Designing a minibinder against proline dehydrogenase 2

How can a small helical protein cover a surface that is part oily and part polar? Nonpolar groups gain from being buried, but only if their shapes fit, while polar groups need new partners to replace the water they lose. The site on proline dehydrogenase 2 from Bacillales poses both problems, across helices, strands and loops. All structures and outcomes here are model predictions, not experimental measurements.

The target sequence, possibly one domain of the protein: MNSKIDVDENFKKIIKTHLLKGNYTAIASHDEAMINYTKELVKEHGIASNQFEFQMLFGIREELQRQLVKEGYKSVFMSHMGLIGMVIL

The starting binder: DDFDFTAFLAEALETDDEEIADAMMQMAALVRGSLKSGEDNIDEILLDYLAPYPPDVRRELMRRLIEGLREEGDPKLERVAEEIERNMREED

The two are predicted to dock like this:
């Protein structure tokens, strides 16, 4: 299973599993479809806003980044220079 | 600081593959989240995440993650890297 579709479906499965377990979950994606899936999932299941965050590279998909901030989602934007501490503990 | 994760991610971005960069960020997030939650099956979680990728891509992504974890200089992350690496050898 090597298709983009298989990768995307597995991503959704993993995110859903962790969110429903109650784990704090970081959704690291620049893909609008994965981000929108997460938005719908948290609304459907009443997931508290403090249970998750979006993570993105600064300077990539800037319109998407601005929209997430406008909608009030917790979002962490990493520069390629500042990723060290944000990714590992 | 012994780890340069910025250089690690810049190498991944040089492939001009946004998907690879996303995968590396998500793997790191899964490690961090699993440690925070006290889960001790981090290698299984990572392999489950990587299941749809071809074996050579999975191996490369895992190798790069292990490299990044070891470069942090944190004994806890070093132990995670060792466990992941050992389990990869046993499964290969």

Residues belong to the binder unless marked as the target's. At the outset, Met25, Gln26 and Ala29 in helix 2 meet the strand carrying target Ala26 and Ala28, while helix 3 and the loop after it follow the target helix bearing Val7, Asn10 and Ile14. Each variant is compared with the parent sequence, the best design so far, and its edits are kept only if it does better.

Does a variant with phenylalanine in place of both Asp48 and Pro54, and tyrosine in place of Leu77, improve binding? No, it is a large predicted regression, with no reliable placement on the target. Asp48 in helix 3 forms a salt bridge with target Lys13, which phenylalanine cannot do. That may matter, but Pro54 in a loop and Leu77 in helix 5, though without steady target contacts, could be supporting the fold.

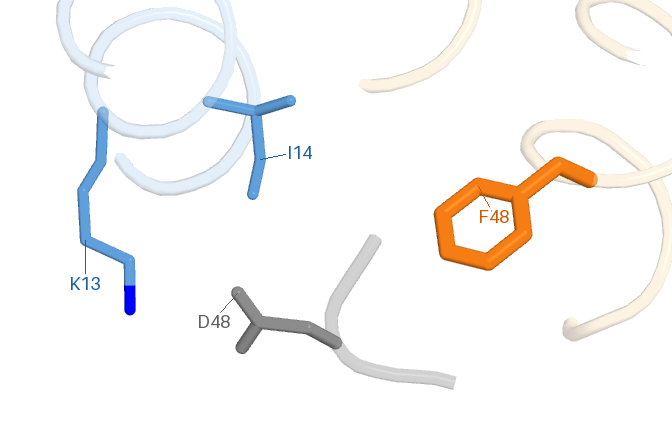
Phenylalanine in place of Asp48, overlaid on the parent's pose near target Lys13 and Ile14, with the old side chain gray, the new one orange and target residues blue. In every panel, a dashed line is a polar contact in that particular model; the text follows the consensus of the predictions, so the two can differ.

Is there any binding benefit from valine in place of Leu9? Yes, a predicted benefit. In helix 1, leucine only grazes target Leu83, whereas valine rests against target Met78 and Ser79. Ala29 also gains contact with target Ala28, while Met25 loses touch with that residue and target Met56. The shorter side chain may let helix 1 settle more comfortably. This variant becomes the parent sequence.

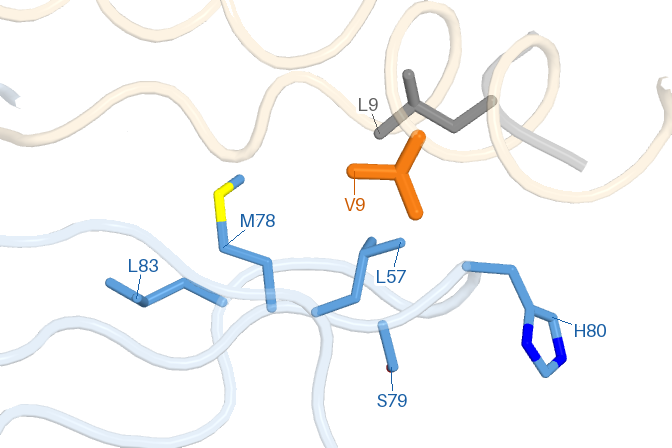
Valine in place of Leu9, with target Met78, Ser79 and Leu83.

Would valine in place of Gln26 and arginine in place of Pro52 make predicted binding weaker or stronger? Much weaker, most likely, as the model finds no dependable pose. In the parent, Gln26 lies against target Phe11, and the loop residue Pro52 against target Asp6, Val7 and Asn10. Valine shortens the first side chain, and arginine trades a compact, rigid ring for a flexible, charged chain. Either could be responsible.

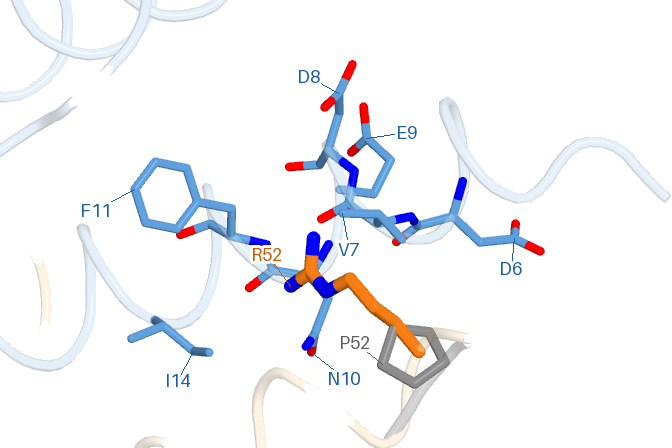
Arginine in place of Pro52, overlaid on the parent's pose beside target Asp6, Val7 and Asn10.

What does leucine in place of Gln26 do to binding? It sharply weakens predicted binding, leaving the pose uncertain. A nonpolar side chain might seem a natural partner for target Phe11, but leucine branches earlier than glutamine and cannot hydrogen bond. Gln26 bonds to the target backbone at Ala26 and Ala28 in the starting design, so this spot may call for a polar tip.

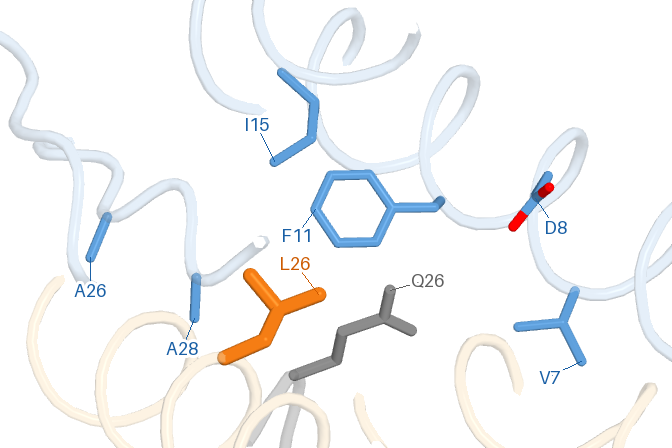
Leucine in place of Gln26, near target Phe11, Ala26 and Ala28.

Is a variant with phenylalanine in place of Leu13, lysine in place of Ala29, threonine in place of Ser37 and valine in place of Pro52 an improvement? No, it is a large predicted regression, and no clear complex emerges. In the parent, Leu13 touches target Leu57 and His80, Ser37 bonds to the backbone of target Tyr24, and Pro52 meets the target helix. Ala29 sits against target Ala26 and Ala28, where a long, charged lysine may be hard to fit, though the blame cannot be assigned.

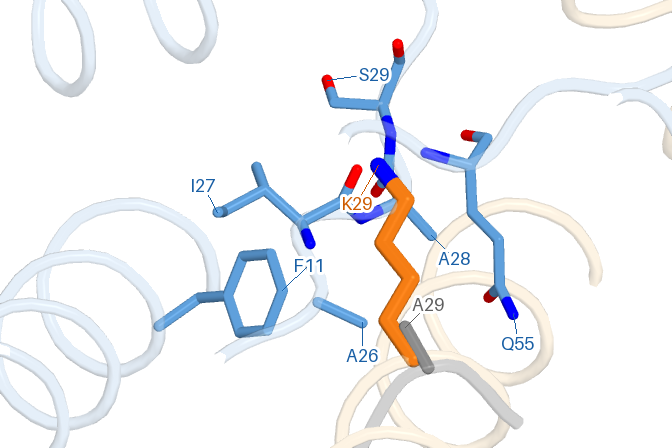
Lysine in place of Ala29, overlaid on the parent's pose near target Ala26 and Ala28.

Is there any benefit from asparagine in place of Gln26? None; it is a severe predicted liability, with no trustworthy pose. Asparagine keeps the amide but is one carbon shorter. Taken with the leucine result, this suggests that glutamine's fit beside target Phe11 depends on reach and shape as well as polarity.

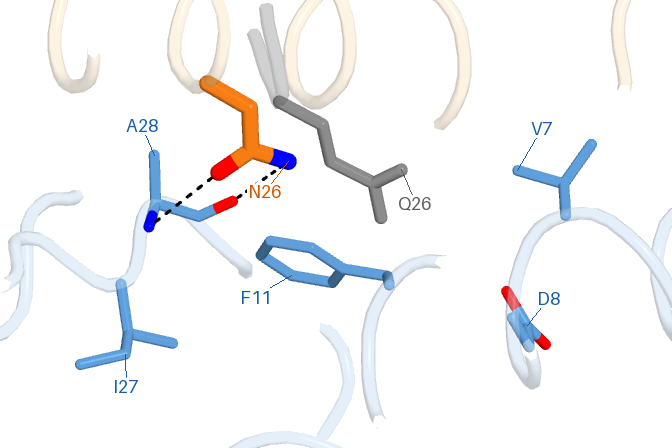
Asparagine in place of Gln26, near target Phe11 and Ala28.

Would glycine in place of Asp22, serine in place of Met25, glutamate in place of Lys36 and tryptophan in place of Tyr53 weaken predicted binding or strengthen it? Weaken it greatly, most likely; the binder has no well-defined position. Serine gives up the nonpolar bulk that Met25 sets against target Leu57. Glycine may loosen helix 2, though Asp22 has no steady contact by now. The other edits reverse a charge beside target Tyr24 and enlarge a ring beside target Val7, so several causes are plausible.

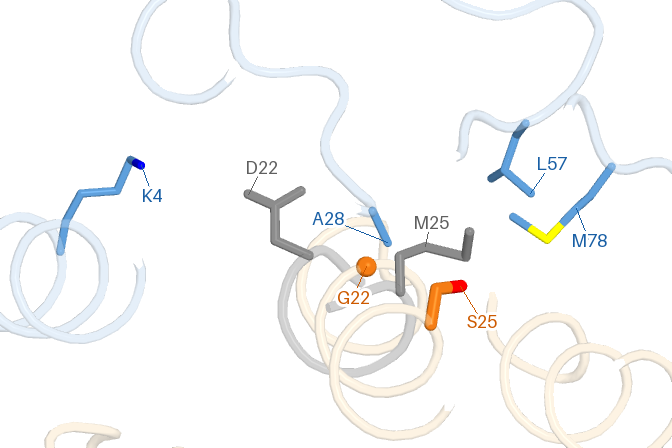
Serine in place of Met25 and glycine in place of Asp22, with target Lys4, Ala28, Leu57 and Met78.

What do serine in place of Glu19 and tryptophan in place of Leu30 do to binding? They greatly weaken it in the model, which cannot settle on a pose. Both positions lie in helix 2, with Glu19 brushing target Ser3, Lys4 and Val7, and Leu30 brushing target Ile14. Such light contacts do not explain the loss, although tryptophan may simply be too large.

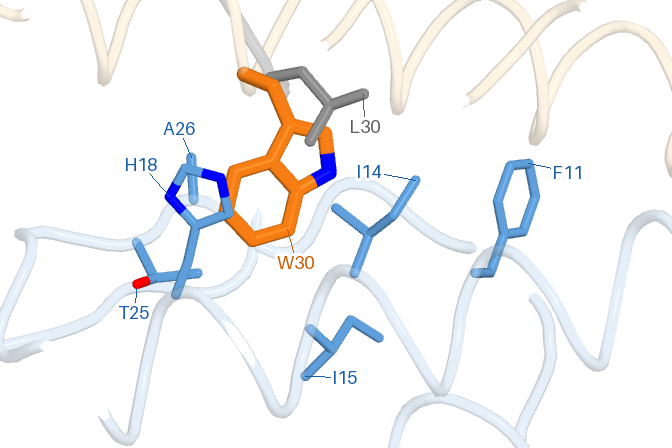
Tryptophan in place of Leu30, near target Phe11, Ile14 and His18.

Does glutamine in place of Thr6 improve binding? No, it is a predicted regression. From helix 1, threonine skims target His80, Met81 and Gly82, and glutamine skims only the latter two. Contacts also vanish between Ala29 and target Ala28, and between Tyr49 and target Phe11. The longer side chain may nudge the binder out of position.

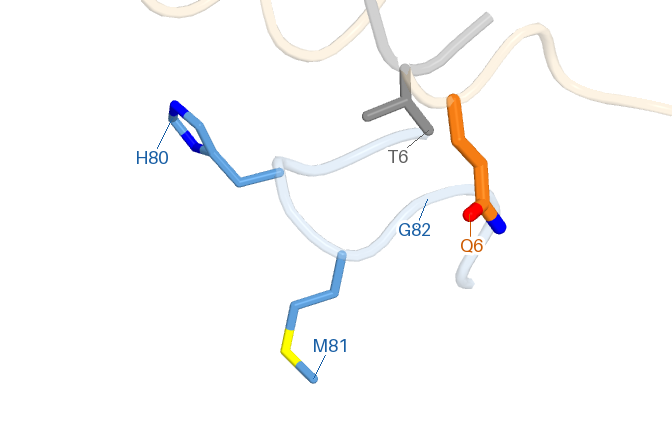
Glutamine in place of Thr6, with target His80, Met81 and Gly82.

Is there any benefit from methionine in place of Ala29? None; it is a major predicted liability, and the pose becomes unreliable. Alanine's methyl group already reaches target Ala26 and Ala28. With the helix so close to that strand, even a flexible nonpolar chain probably has too little room.

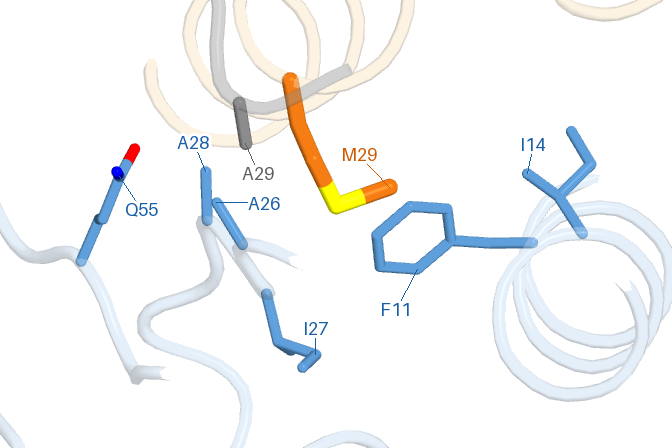
Methionine in place of Ala29, near target Ala26, Ala28 and Gln55.

Would tryptophan in place of Phe5, alanine in place of both Leu30 and Glu39, and glycine in place of Tyr49 make predicted binding weaker or stronger? Far weaker, most likely, with no convincing placement. Glycine removes the ring that covers target Phe11 and Ile14, and may destabilize helix 3. Also gone are Glu39's salt bridge to target Lys21 and hydrogen bond to target Asn23, while the contacts of Phe5 with target Met78 and Leu30 with target Ile14 are put at risk. No edit is isolated.

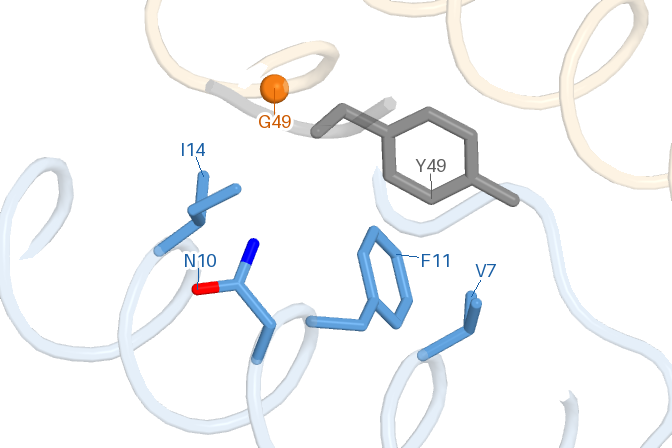
Glycine in place of Tyr49, with target Asn10, Phe11 and Ile14.

What does valine in place of Ala29 do to binding? It weakens predicted binding drastically, again without a credible pose. Valine adds just two methyl groups, but they branch close to the backbone and cannot swing far away. This supports the inference that space over target Ala26 and Ala28 is tight.

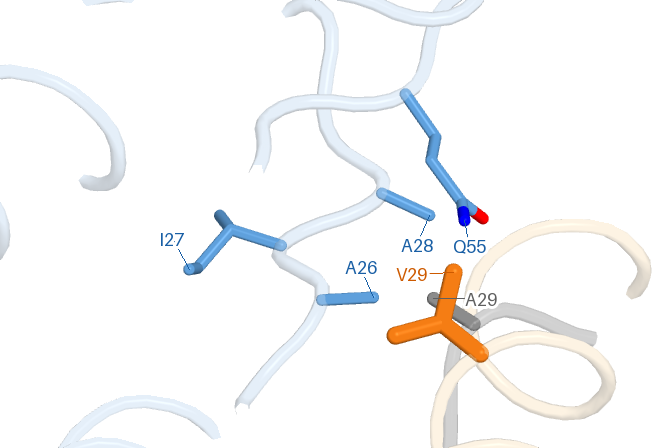
Valine in place of Ala29, beside target Ala26 and Ala28.

Is a variant with serine in place of both Asp2 and Gln26, leucine in place of Met25 and phenylalanine in place of Tyr53 an improvement? No, it is a predicted regression. Leu25 still meets target Leu57, Phe53 still meets target Val7, and position 2 stays out of steady contact. Ser26 exchanges the contact with target Phe11 for a hydrogen bond to the backbone of target Ala28, while Ala29 loses touch with that alanine. A small polar group at 26 can thus accompany a defined pose, but the new bond apparently does not offset the losses.

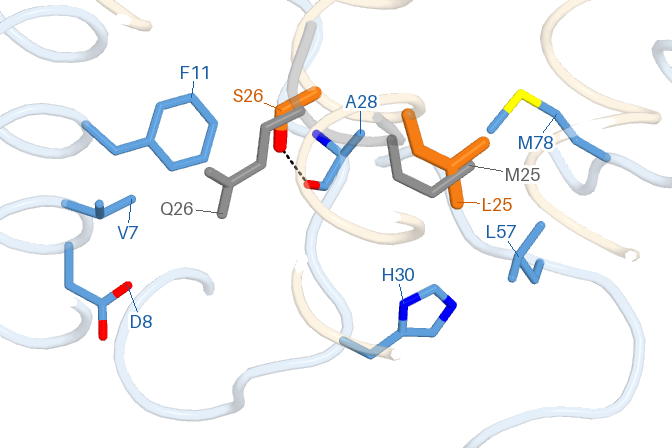
Leucine in place of Met25 and serine in place of Gln26, with target Phe11, Ala28 and Leu57.

Is there any benefit from phenylalanine in place of Met25, glycine in place of Ala29 and leucine in place of Glu39? Yes, a large predicted benefit. Where methionine touches only target Leu57, the ring spreads across target Ala28, His30, Gln55, Met56 and Leu57. Gly29 lightly meets target Ala26, Ala28 and Gln55. In the loop, Leu39 gives up the salt bridge to target Lys21 and leans on target Asn23 instead of hydrogen bonding to it. The pose shifts, and Leu13 leaves target His80. Glycine may let the helix approach closely enough to seat the ring, though the credit belongs to the set. All three edits enter the parent sequence.

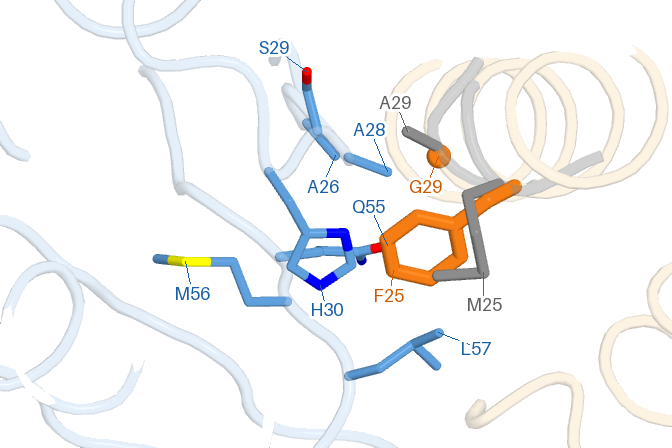
Phenylalanine in place of Met25 and glycine in place of Ala29, with target Ala26, Ala28, His30, Gln55, Met56 and Leu57.

Would glutamine in place of Phe5, methionine in place of Leu13, glutamate in place of Asp22 and phenylalanine in place of Tyr49 make predicted binding weaker or stronger? Stronger, most likely. Neither Phe5 nor Asp22 has a steady contact in this parent. Gln5 hydrogen bonds to target Gln55 and touches target Met78, while the longer Glu22 bonds to target Ser29 and His30, including the latter's backbone. Met13 stays against target Leu57, and Phe49 covers target Phe11 and Ile14 without needing a hydroxyl, although Leu30 loses contact with target Phe11. The new polar partnerships are a plausible source of the gain, and all four edits are kept.

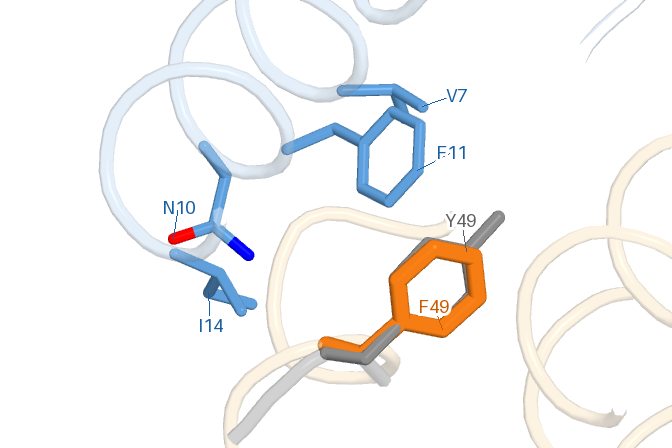
Phenylalanine in place of Tyr49, with target Asn10, Phe11 and Ile14.

What do tryptophan in place of Gly29, lysine in place of Arg32 and glutamine in place of Asp48 do to binding? They weaken predicted binding considerably. Trp29 lies against target Ala28 and Gln55, and Lys32 preserves the salt bridge to target Glu53. Gln48 keeps its backbone bond to target Asn10 and adds contact with target Ile14, as Val9 does with target Met78. However, the hydrogen bonds from Gln5 to target Gln55 and from Glu22 to target Ser29 disappear, along with Leu39's contact with target Asn23. Tryptophan may wedge the surfaces apart, consistent with the other enlargements at 29.

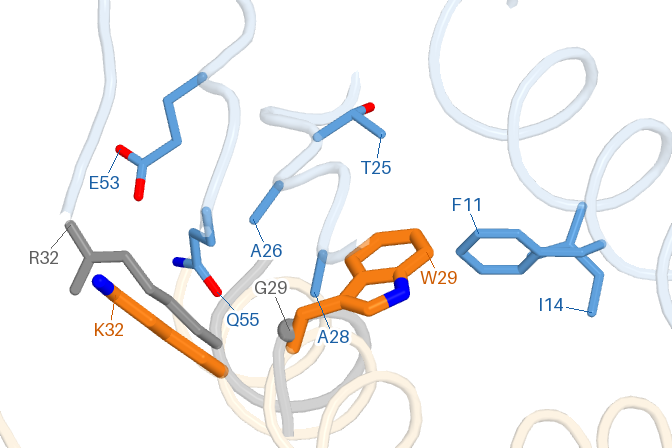
Tryptophan in place of Gly29 and lysine in place of Arg32, with target Ala28, Glu53 and Gln55.

Does a variant with alanine in place of Thr6 and proline in place of Asp43 improve binding? Yes, it is a predicted improvement. Thr6 rests on target Gly82, whereas alanine only grazes target Met78, and position 43 has no steady contact either way. The contacts do not explain the gain. Alanine may favor helix 1, or proline may stiffen the start of helix 3. Both edits are retained.

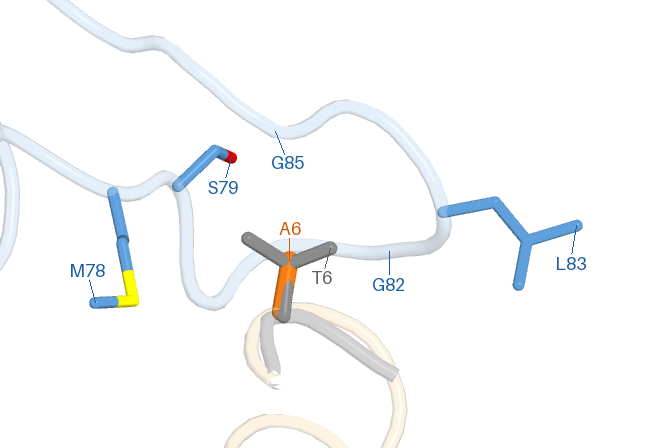
Alanine in place of Thr6, near target Met78 and Gly82.

That variant is the best overall, with a confidently modelled interface and far better predicted binding than the starting design.

Its sequence: DDFDQAAFVAEAMETDDEEIAEAMFQMAGLVRGSLKSGLDNIPEILLDFLAPYPPDVRRELMRRLIEGLREEGDPKLERVAEEIERNMREED

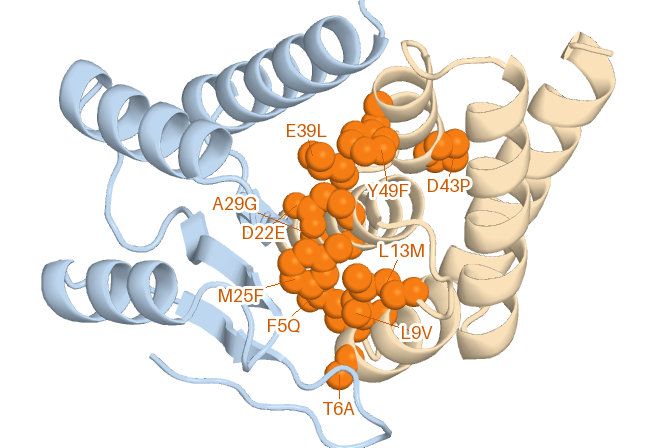
The whole final complex, with the target pale blue, the binder pale orange and side chains that differ from the start as orange spheres.

For this target, the predictions favor a close fit of helix 2 against the strands. That means a broad aromatic ring at 25 over target Ala28, His30 and Gln55 through Leu57, glycine at 29, and glutamine at 26 beside target Phe11. Nonpolar support comes from Met13 on target Leu57, Ile45 on target His18, Phe49 on target Phe11 and Ile14, and Pro52 and Tyr53 on target Val7. In helix 1, smaller side chains are favored, with valine at 9 and, less certainly, alanine at 6.

Around this core, the models favor polar groups that reach a partner: Gln5 to target Gln55, Glu22 to target Ser29 and His30, Arg32 to target Glu53, and Ser37 to the backbone of target Tyr24. Many of these preferences rest on combined edits or on modelled contacts alone. The clearest things to avoid, each a predicted loss as a single edit, are methionine or valine at 29, leucine or asparagine at 26, and glutamine at 6.